Side-chain requirements of a minibinder against a DUF1403 family protein

A tryptophan on a short helix marks one end of the site studied here, on a DUF1403 family protein from Alphaproteobacteria. The binder is a 64-residue miniprotein that meets this target with two helices and their adjoining loops. All structures and binding outcomes described here are computed, not measured.

Target sequence: MTYPPATISDDLSTLPQLPAWVTSGRAETVETVAFRSGSALTLLDQLINNERHGVPVKLFANRLALSAATATSKLEGRLAREGDIRDAYHLTPPGEARGPDGDLLAFWRDAVRLRLNTPGEIAALIGPDIAADAAGWLGAGQDRARTHGPLAGCEAVLRAVLGADDRAERVACLLSDVVLARALNWTMVLPVSAQRLTKSVLRDLAAGKQGAGLAVQVRILETVEETIRLARDLARRAEALRAVAPKLRAKGSSAAVELFLTEDAVAPASMLSPRIRGTSIPMTDRAARRLCDRLVELGVARELTGRASFRLYGIGS

Starting binder, the first lead: MSISLVPVQSDEELEEAKEFVAELAAISDPDSPAYQQAEKSLDELETEYEKSKKKRKKKKKKKK

Modelled complex:
């Protein structure tokens, strides 16, 4: 599915701005966090559900999956950097073992593809043993979200899962993102829970320390606010890419542009079989590399790895 | 130490929050759960601010 281009500059430049006093210089209270979260979630909801804003939602979800994988890797005590996780997933040929880093990104990419209105998909992702407990945790989180706001629901699920198993950070963050999506009537997960959480913050939450719940909500809120900025940035970059697309003359260039609007990282090898509307002729390896180089020259893509070989590309300059 | 426990500290700040929520309303489905949370939260901010104003007026009268 592709979104038609919108007039990005007018709509994005006129989105409501939160008053400065809400976000600076004040102690966080339950009331200000609830107000900031309702406000930020309203803006995010508009950006992802209104095509006029031009957000490439599949790309956006995959960028959040990468950031959630990176964050949960750190929570699980791994040393892998974002680039290691990205490379392990995107440079491993189909059918080959990705290793723990690649598998972690695969988990979060599967998470953003969950169809929340289809029964059983969460259980398939997290396994039947955890799924039996997850229904109760999700129900409690959803009840809390209804009465005290969506981020309070996220906090409640994080507390419940980590209270049962303090090593279950990945599942806790996933179920927190599910509660958020359900509270907002979304049909898909957008990972925003894990990015600013630390082991110490989660330990304090599970131990019931005073203030830990609000601190968790603030960290998720700050991630949501960063995520709004990412969505706007990706919309701007997608507009720039679409504007140069007619200048591309290679067969398969339309399918390649669609990869850049879908994937957080594009290997030239993934372009060797891009689908062309009305044809299945694959792009050659040489043509794929030339197209990536051309997009970089046009200022609409950048090389992500810094290597001479095994390169990955993404939209932007 | 007596720190302000009330998030809104002036009539101007409350008006800014009201104007922001009015702008959200203009772009939102009124049934959107996110918007409804923002609206409910504004009401709570206003309630706490108005209580705070009443307490200050009572303190000022006692000093007379």
């Amino acid at each position: 599915m592709t979104y038609p281009p919108a007039t990005i500059s007018d709509d994005l430049s006129t989105l409501p701005q939160l008053p400065a006093w809400v976000t600076s210089g004040r102690a966080e209270t339950v009331e200000t966090v609830a107000f900031r979260s309702g406000s930020a979630l309203t803006l995010l909801d508009q950006l992802i559900n209104n095509e006029r804003h031009g957000v490439p939602v599949k790309l956006f979800a995959n960028r959040l999956a990468l950031s959630a994988a990176t964050a949960t890797s750190k929570l699980e005590g791994r040393l892998a950097r974002e680039g290691d996780i990205r490379d392990a997933y995107h440079l491993t040929p189909p059918g080959e073992a990705r290793g723990p880093d690649g598998d972690l990104l695969a988990f979060w990419r599967d998470a953003v593809r969950l169809r929340l209105n289809t029964p059983g998909e969460i259980a398939a992702l997290i396994g039947p043993d955890i799924a039996a407990d997850a229904a109760g945790w999700l129900g409690a989180g959803q009840d809390r979200a209804r009465t005290h706001g969506p981020l309070a629901g996220c906090e409640a699920v994080l507390r419940a899962v980590l209270g049962a198993d303090d090593r279950a950070e990945r599942v806790a963050c996933l179920l927190s993102d599910v509660v958020l999506a359900r509270a907002l009537n979304w049909t898909m997960v957008l990972p925003v829970s894990a990015q600013r959480l630390t082991k110490s913050v989660l330990r304090d939450l599970a131990a019931g320390k005073q203030g830990a719940g609000l601190a968790v909500q603030v960290r998720i809120l700050e991630t949501v606010e960063e995520t709004i900025r990412l969505a706007r940035d990706l919309a701007r970059r997608a507009e720039a890419l679409r504007a140069v697309a007619p200048k591309l003359r290679a067969k398969g260039s339309s399918a390649a542009v669609e990869l850049f609007l879908t994937e957080d990282a594009v290997a030239p090898a993934s372009m060797l079989s891009p689908r062309i509307r009305g044809t299945s002729i694959p792009m050659t390896d040489r043509a794929a590399r030339r197209l990536c180089d051309r997009l970089v020259e046009l200022g609409v893509a950048r090389e992500l790895t810094g290597r001479a070989s095994f390169r990955l590309y993404g939209i932007g300059s | 130490m007596s720190i302000s426990l009330v998030p809104v500290q002036s009539d101007e700040e409350l008006e800014e929050a009201k104007e922001f929520v009015a702008e959200l309303a203009a772009i939102s489905d009124p049934d959107s759960p996110a918007y409804q949370q923002a609206e409910k939260s504004l009401d709570e901010l206003e309630t706490e601010y108005e209580k705070s104003k009443k307490k200050r007026k009572k303190k000022k009268k006692k000093k007379k």

(1) The first mutant combines E13D, A17F and L24R. Binder Glu13 contacts target Trp21 and Arg26, Ala17 touches target Phe35, and Leu24 rests against target Pro16, Ser39, Thr42 and Leu43. The change is predicted to be strongly destabilizing for binding, and is discarded. No reliable pose emerges. A charge in the largely nonpolar setting of Leu24 is a plausible cause, though it is not tested alone.

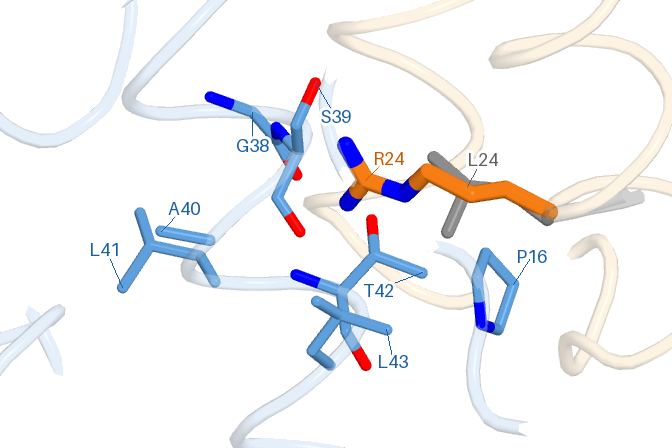
L24R overlaid on the earlier pose near target Pro16, Thr42 and Leu43, with the old side chain gray, the new one orange and target residues blue. In every panel, a dashed line is a polar contact in that particular model; the discussion ignores those that don't recur across predictions.

(2) L24I, S28A and A34I alter binder Leu24, Ser28, which grazes target Thr42 and Gln46, and Ala34, which lies against target Leu41 and Thr42. The computed effect is highly unfavorable, and the current lead stays. The complex cannot be modelled confidently. Isoleucine branches close to the backbone and may crowd either position.

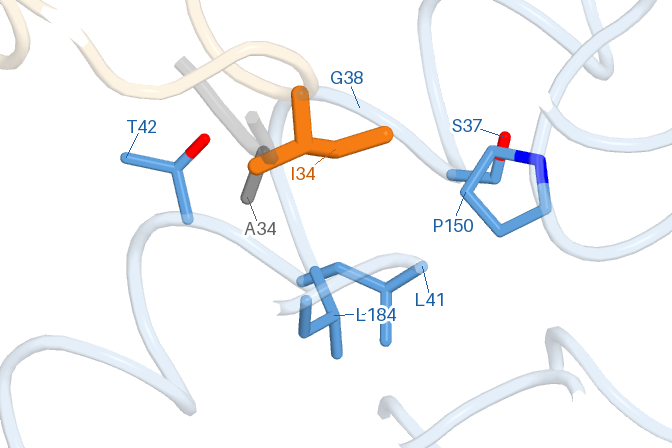
A34I beside target Gly38, Leu41 and Thr42.

(3) A17L, F20L and E23Q replace binder Ala17, on target Phe35; Phe20, spanning target Pro16 to Pro19, Phe35 and Ser39; and Glu23, on target Pro16. The substitutions are predicted to be roughly neutral for affinity and are not kept. Leu17 adds target Pro19 and Trp21, Leu20 retains only Pro16, Leu18 and Phe35, and Gln23 stays on Pro16. Gains and losses may cancel.

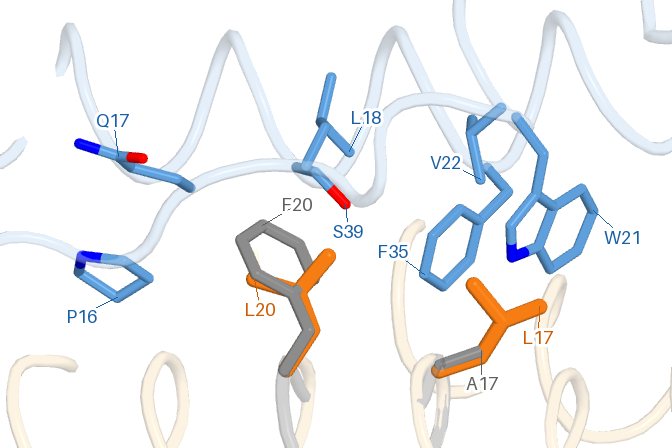
F20L and A17L among target Pro16, Leu18, Trp21 and Phe35.

(4) A17K and S41T change two binder residues touching target Phe35, of which Ser41 also hydrogen-bonds to the backbone of target Ala34. Introducing them sharply lowers predicted affinity, so both are dropped. No dependable pose is found. Either a charge or an added branch could disturb packing around the aromatic ring.

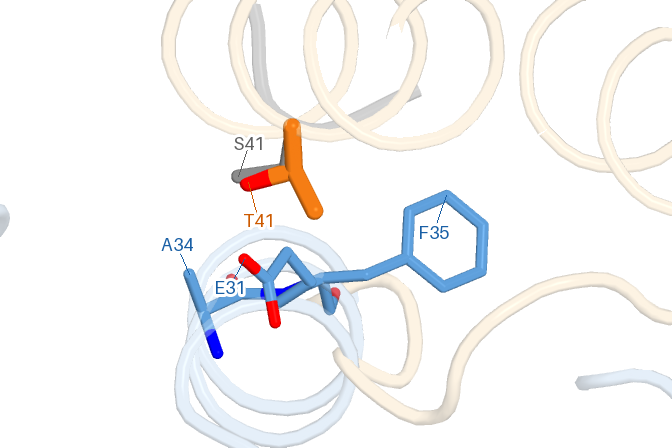
S41T overlaid on the earlier pose beside target Ala34 and Phe35.

(5) The binder is altered by E13Q alone. Glu13 forms a salt bridge with target Arg26, and both packs against and makes a backbone hydrogen bond with target Trp21. The modelled grip is loosened, and the mutation is set aside. Gln13 keeps only the packing, while binder Pro7 and Gln9 lose their hydrogen bonds to Arg26 and Pro7 leaves target Thr32. In this background, the salt bridge seems to steady the N-terminal loop.

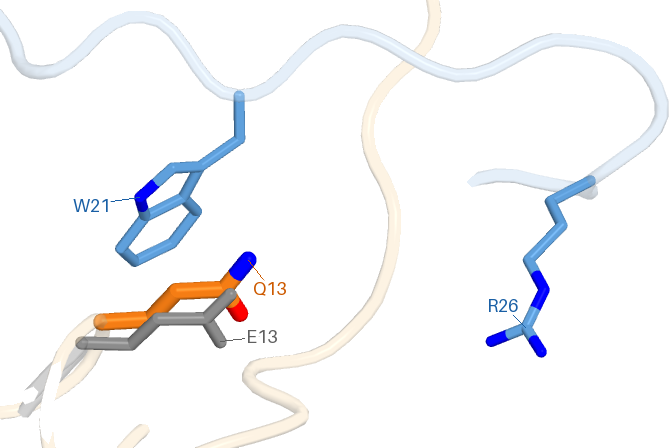
E13Q beside target Trp21 and Arg26.

(6) V8I, A17V and A38E enlarge binder residues that touch target Trp21, Phe35 and Gly38, respectively. They leave the predicted hold far looser than that of the current lead, which stands. The mutant has no convincing pose. Glycine lets another helix approach closely, so glutamate may not fit opposite Gly38, although the other mutations could contribute.

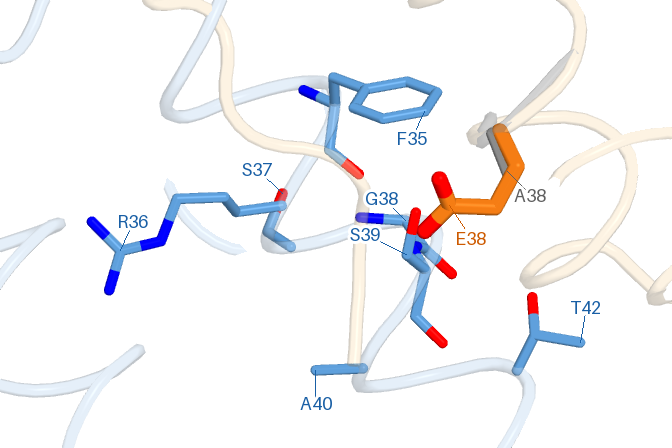
A38E overlaid on the earlier pose near target Phe35, Gly38 and Thr42.

(7) P7L and E48I act at opposite ends of the binder's interface. Pro7 touches target Thr32 and hydrogen-bonds through the backbone to Arg26, while Glu48 sits near the like charge of target Glu31. The pair is predicted to stabilize binding, and this mutant becomes the current lead. Leu7 keeps those contacts and adds packing on target Trp21, Val22 and Arg26, and Ile48 lies against Glu31. Binder Ala17 shifts from target Phe35 to Trp21. New nonpolar contact and relief of repulsion may both help.

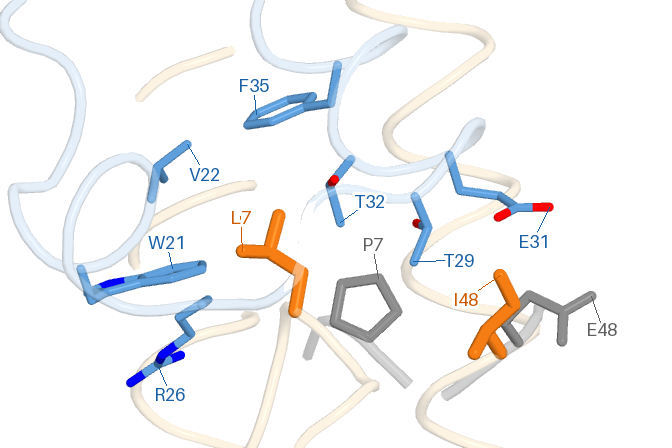
P7L and E48I with target Trp21, Val22, Arg26, Glu31 and Thr32.

(8) L24M and S28I replace binder Leu24, now on target Pro16, Thr42 and Leu43, and Ser28, at the fringe of target Thr42 and Gln46. The computed verdict is very unfavorable, and neither is retained. The pose is too uncertain to interpret. Methionine preserves nonpolar character, so shape at position 24 or bulk at 28 may be responsible.

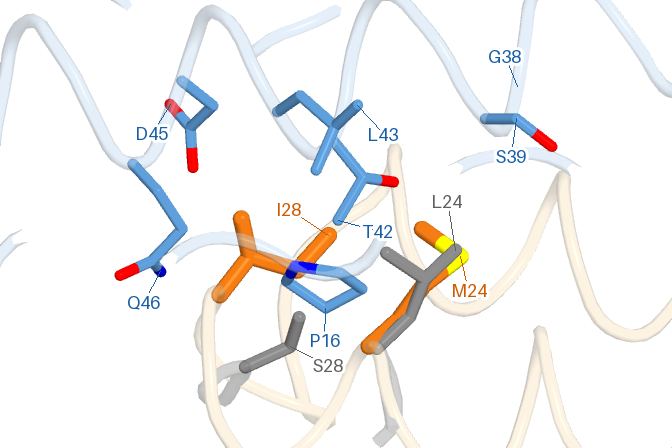
L24M and S28I overlaid on the earlier pose near target Pro16, Thr42 and Gln46.

(9) L7S, E39N and S41T affect binder Leu7, on target Trp21, Val22, Arg26 and Thr32; Glu39, which has no lasting target contact; and Ser41, on target Ala34 and Phe35. The substitutions greatly reduce predicted affinity and are discarded. Asn39 remains out of contact and Thr41 keeps the same neighbors. Ser7 hydrogen-bonds to Arg26 and Thr32 but loses all of leucine's packing, the likeliest source of the penalty.

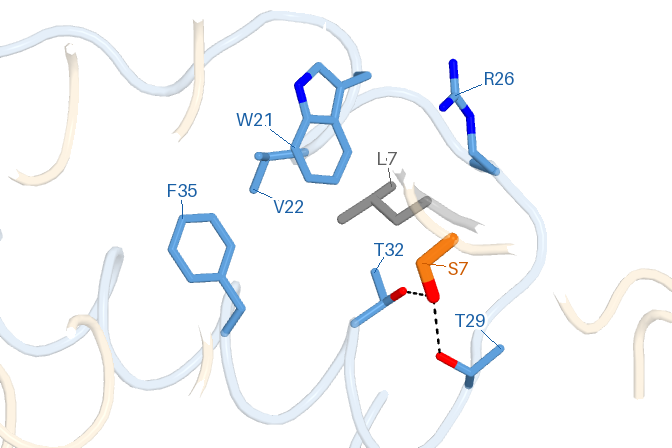
L7S near target Trp21, Val22, Arg26 and Thr32.

(10) E13Q returns, now alongside Leu7 and Ile48, with binder Glu13 still on target Trp21 and salt-bridged to Arg26. Introducing it raises predicted affinity, and the mutant becomes the current lead. Gln13 stays on Trp21 and binder Glu16 gains packing there, while binder Leu7 and Gln9 release Arg26. Unlike proline in mutant 5, Leu7 may secure the loop without the salt bridge. That would explain tolerance, but the gain itself has no clear explanation.

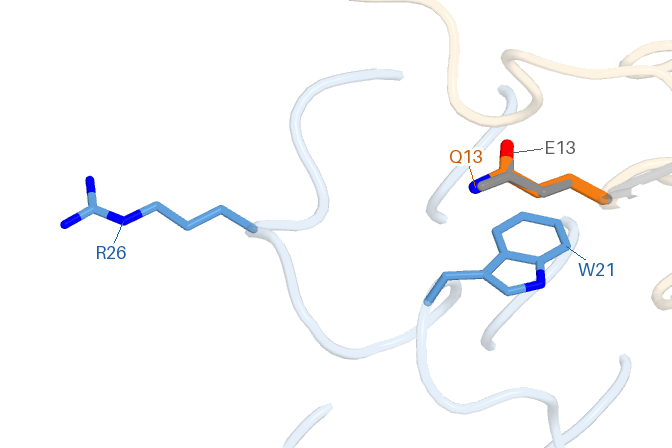
E13Q with target Trp21 and Arg26.

(11) The binder is altered by F20I, removing a ring that covers target Pro16 to Pro19 and Ser39. Its computed grip is loosened, and Phe20 stays. Ile20 reaches only target Leu18 and Pro19, and binder Ala17 loses target Trp21. The shorter, branched side chain apparently cannot span this loop as the ring does.

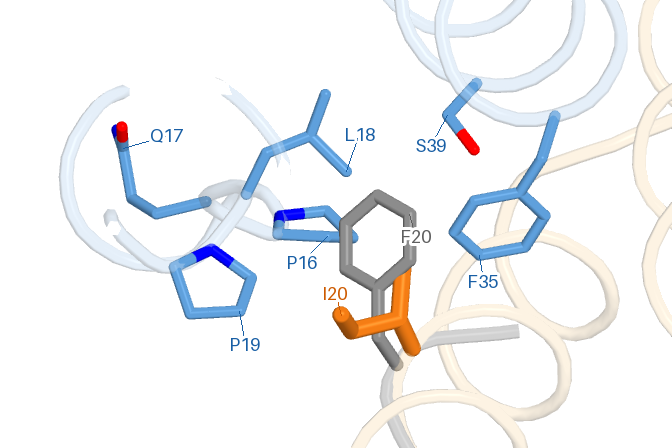
F20I beside the target loop from Pro16 to Pro19.

(12) L24R and L42Q put polar side chains in place of binder Leu24, on target Pro16, Thr42 and Leu43, and binder Leu42, on target Phe35. The predicted hold is much looser than that of the current lead, and both are dropped. No trustworthy pose results. Burying polar groups against these surfaces probably costs hydration with little in return.

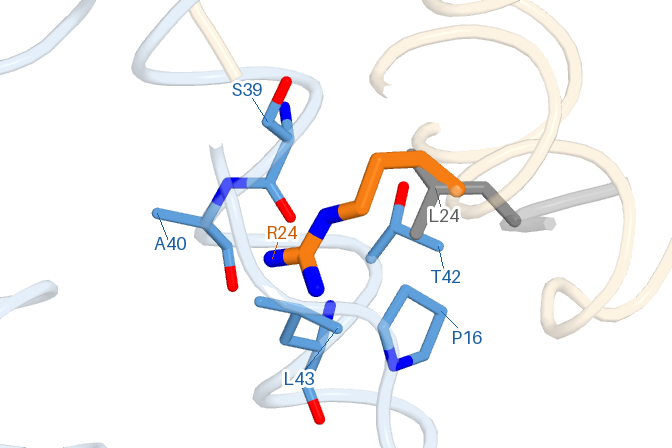
L24R overlaid on the earlier pose near target Pro16, Thr42 and Leu43.

(13) S28T, S32F and S41A replace three binder serines. Ser28 skims target Thr42 and Gln46, Ser32 skims target Asp45, and Ser41 touches target Ala34 and Phe35. The change is predicted to stabilize binding, giving a new current lead. Thr28 settles on Thr42, Phe32 covers target Thr42, Asp45 and Leu184, and Ala41 keeps its neighbors, although binder Ala34 trades Thr42 for target Gly38. Fuller packing from the loop and alanine's helix preference are plausible, unseparated contributions.

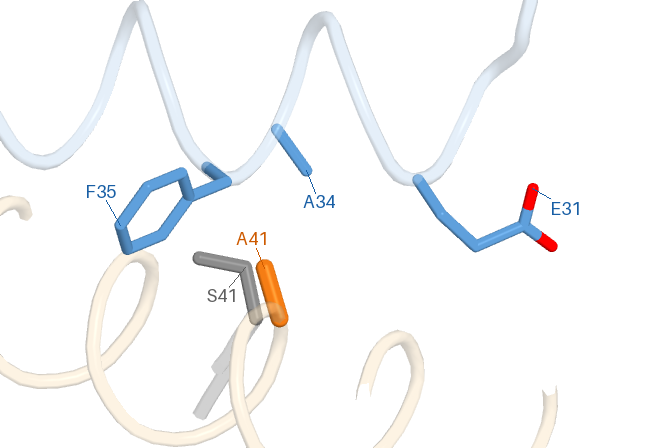
S41A beside target Glu31, Ala34 and Phe35.

(14) V8I, F20Q and E23D change binder Val8, on target Trp21; Phe20, on target Pro16 to Pro19, Ser39 and Leu43; and Glu23, on target Pro16. The computed effect is severely unfavorable, so the current lead remains. The binder cannot be placed with confidence. Losing the broad nonpolar face of Phe20 is a likely factor, though V8I also appears in the poorly scoring mutant 6.

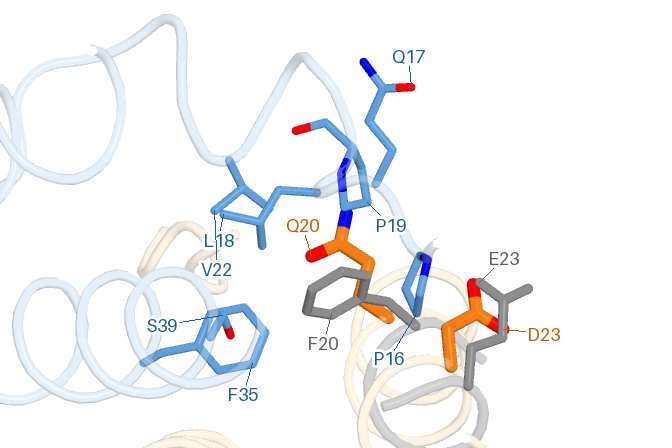
F20Q and E23D overlaid on the earlier pose near target Pro16, Leu18 and Pro19.

(15) Y35F removes the hydroxyl from binder Tyr35, which makes a backbone hydrogen bond with target Thr42. The substitution is essentially neutral for predicted affinity and is not adopted. The bond persists, suggesting that the hydroxyl contributes little.

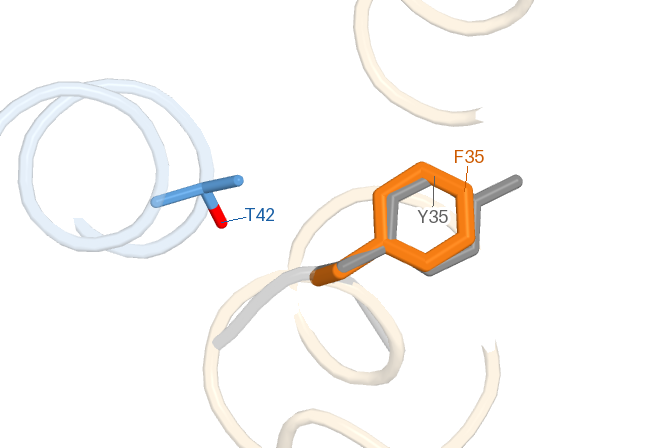
Y35F beside target Thr42.

(16) A17L and A34G alter binder Ala17, on target Trp21, and binder Ala34, on target Gly38 and Leu41. Introducing them keeps predicted affinity about level, and the current lead is unchanged. Leu17 adds target Pro19 and Phe35, but Gly34 only brushes the target, and binder Leu7, Val8 and Phe20 lose target Val22, Trp21 and Pro19, respectively. Packing appears to be redistributed with no net benefit.

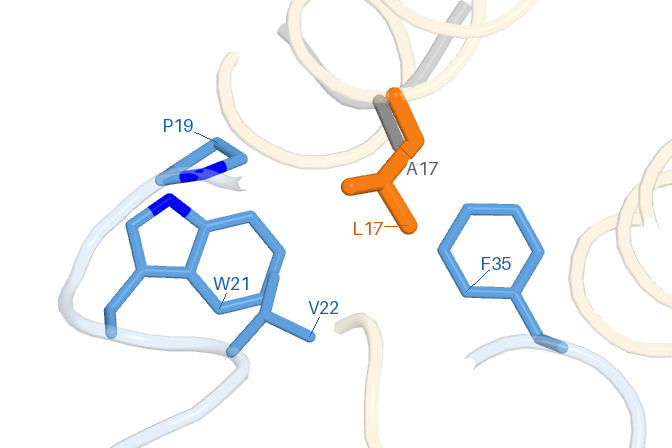
A17L among target Pro19, Trp21, Val22 and Phe35.

(17) The binder is altered by E16D, shortening a residue that touches target Pro19 and Trp21 and hydrogen-bonds to the latter. Its modelled grip is kept much as it was, and Glu16 is retained. Asp16 preserves these interactions, so either length seems adequate.

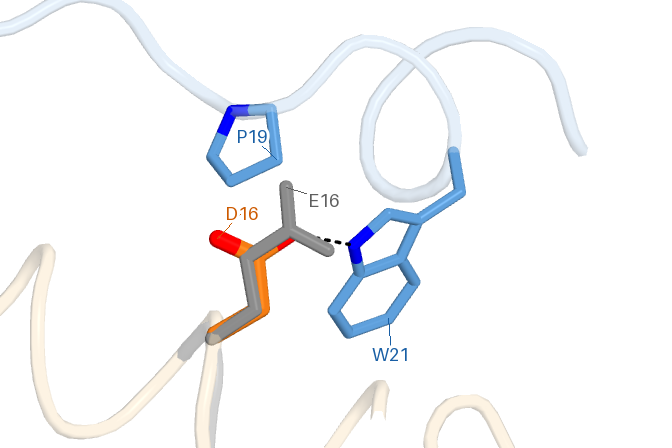
E16D beside target Pro19 and Trp21.

The best design is mutant 13, carrying P7L, E13Q, S28T, S32F, S41A and E48I. Its interface is modelled with confidence, and it is predicted to bind far better than the starting design.

Final binder: MSISLVLVQSDEQLEEAKEFVAELAAITDPDFPAYQQAEKALDELETIYEKSKKKRKKKKKKKK

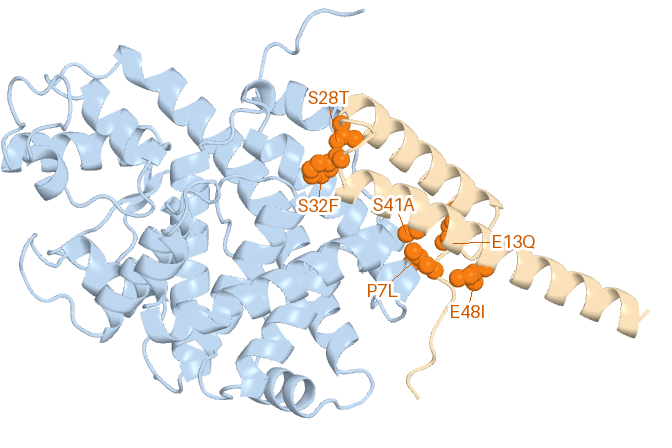
The final complex, with the target pale blue, the binder pale orange and side chains that differ from the start shown as orange spheres.

The predictions favor a largely nonpolar interface. Around target Trp21, they favor leucine at binder position 7 and an acidic hydrogen-bond acceptor at 16, with glutamine at 13 only in the background containing Leu7 and Ile48. Binder Phe20 and Leu24 cover the target's Pro16 loop and neighboring helix, while binder Val21, Leu42 and Leu45 meet target Phe35. Small residues at binder positions 34, 38 and 41 suit the close approach to target Ala34 and Gly38. Binder Thr28 and Phe32 near target Thr42, and uncharged Ile48 opposite target Glu31, are favored as parts of combined changes.

The predictions disfavor isoleucine at binder position 20. On the weaker evidence of combined mutations, they also argue against replacing Leu24, adding bulk opposite target Gly38, and placing polar side chains at binder positions 7, 17, 20 or 42.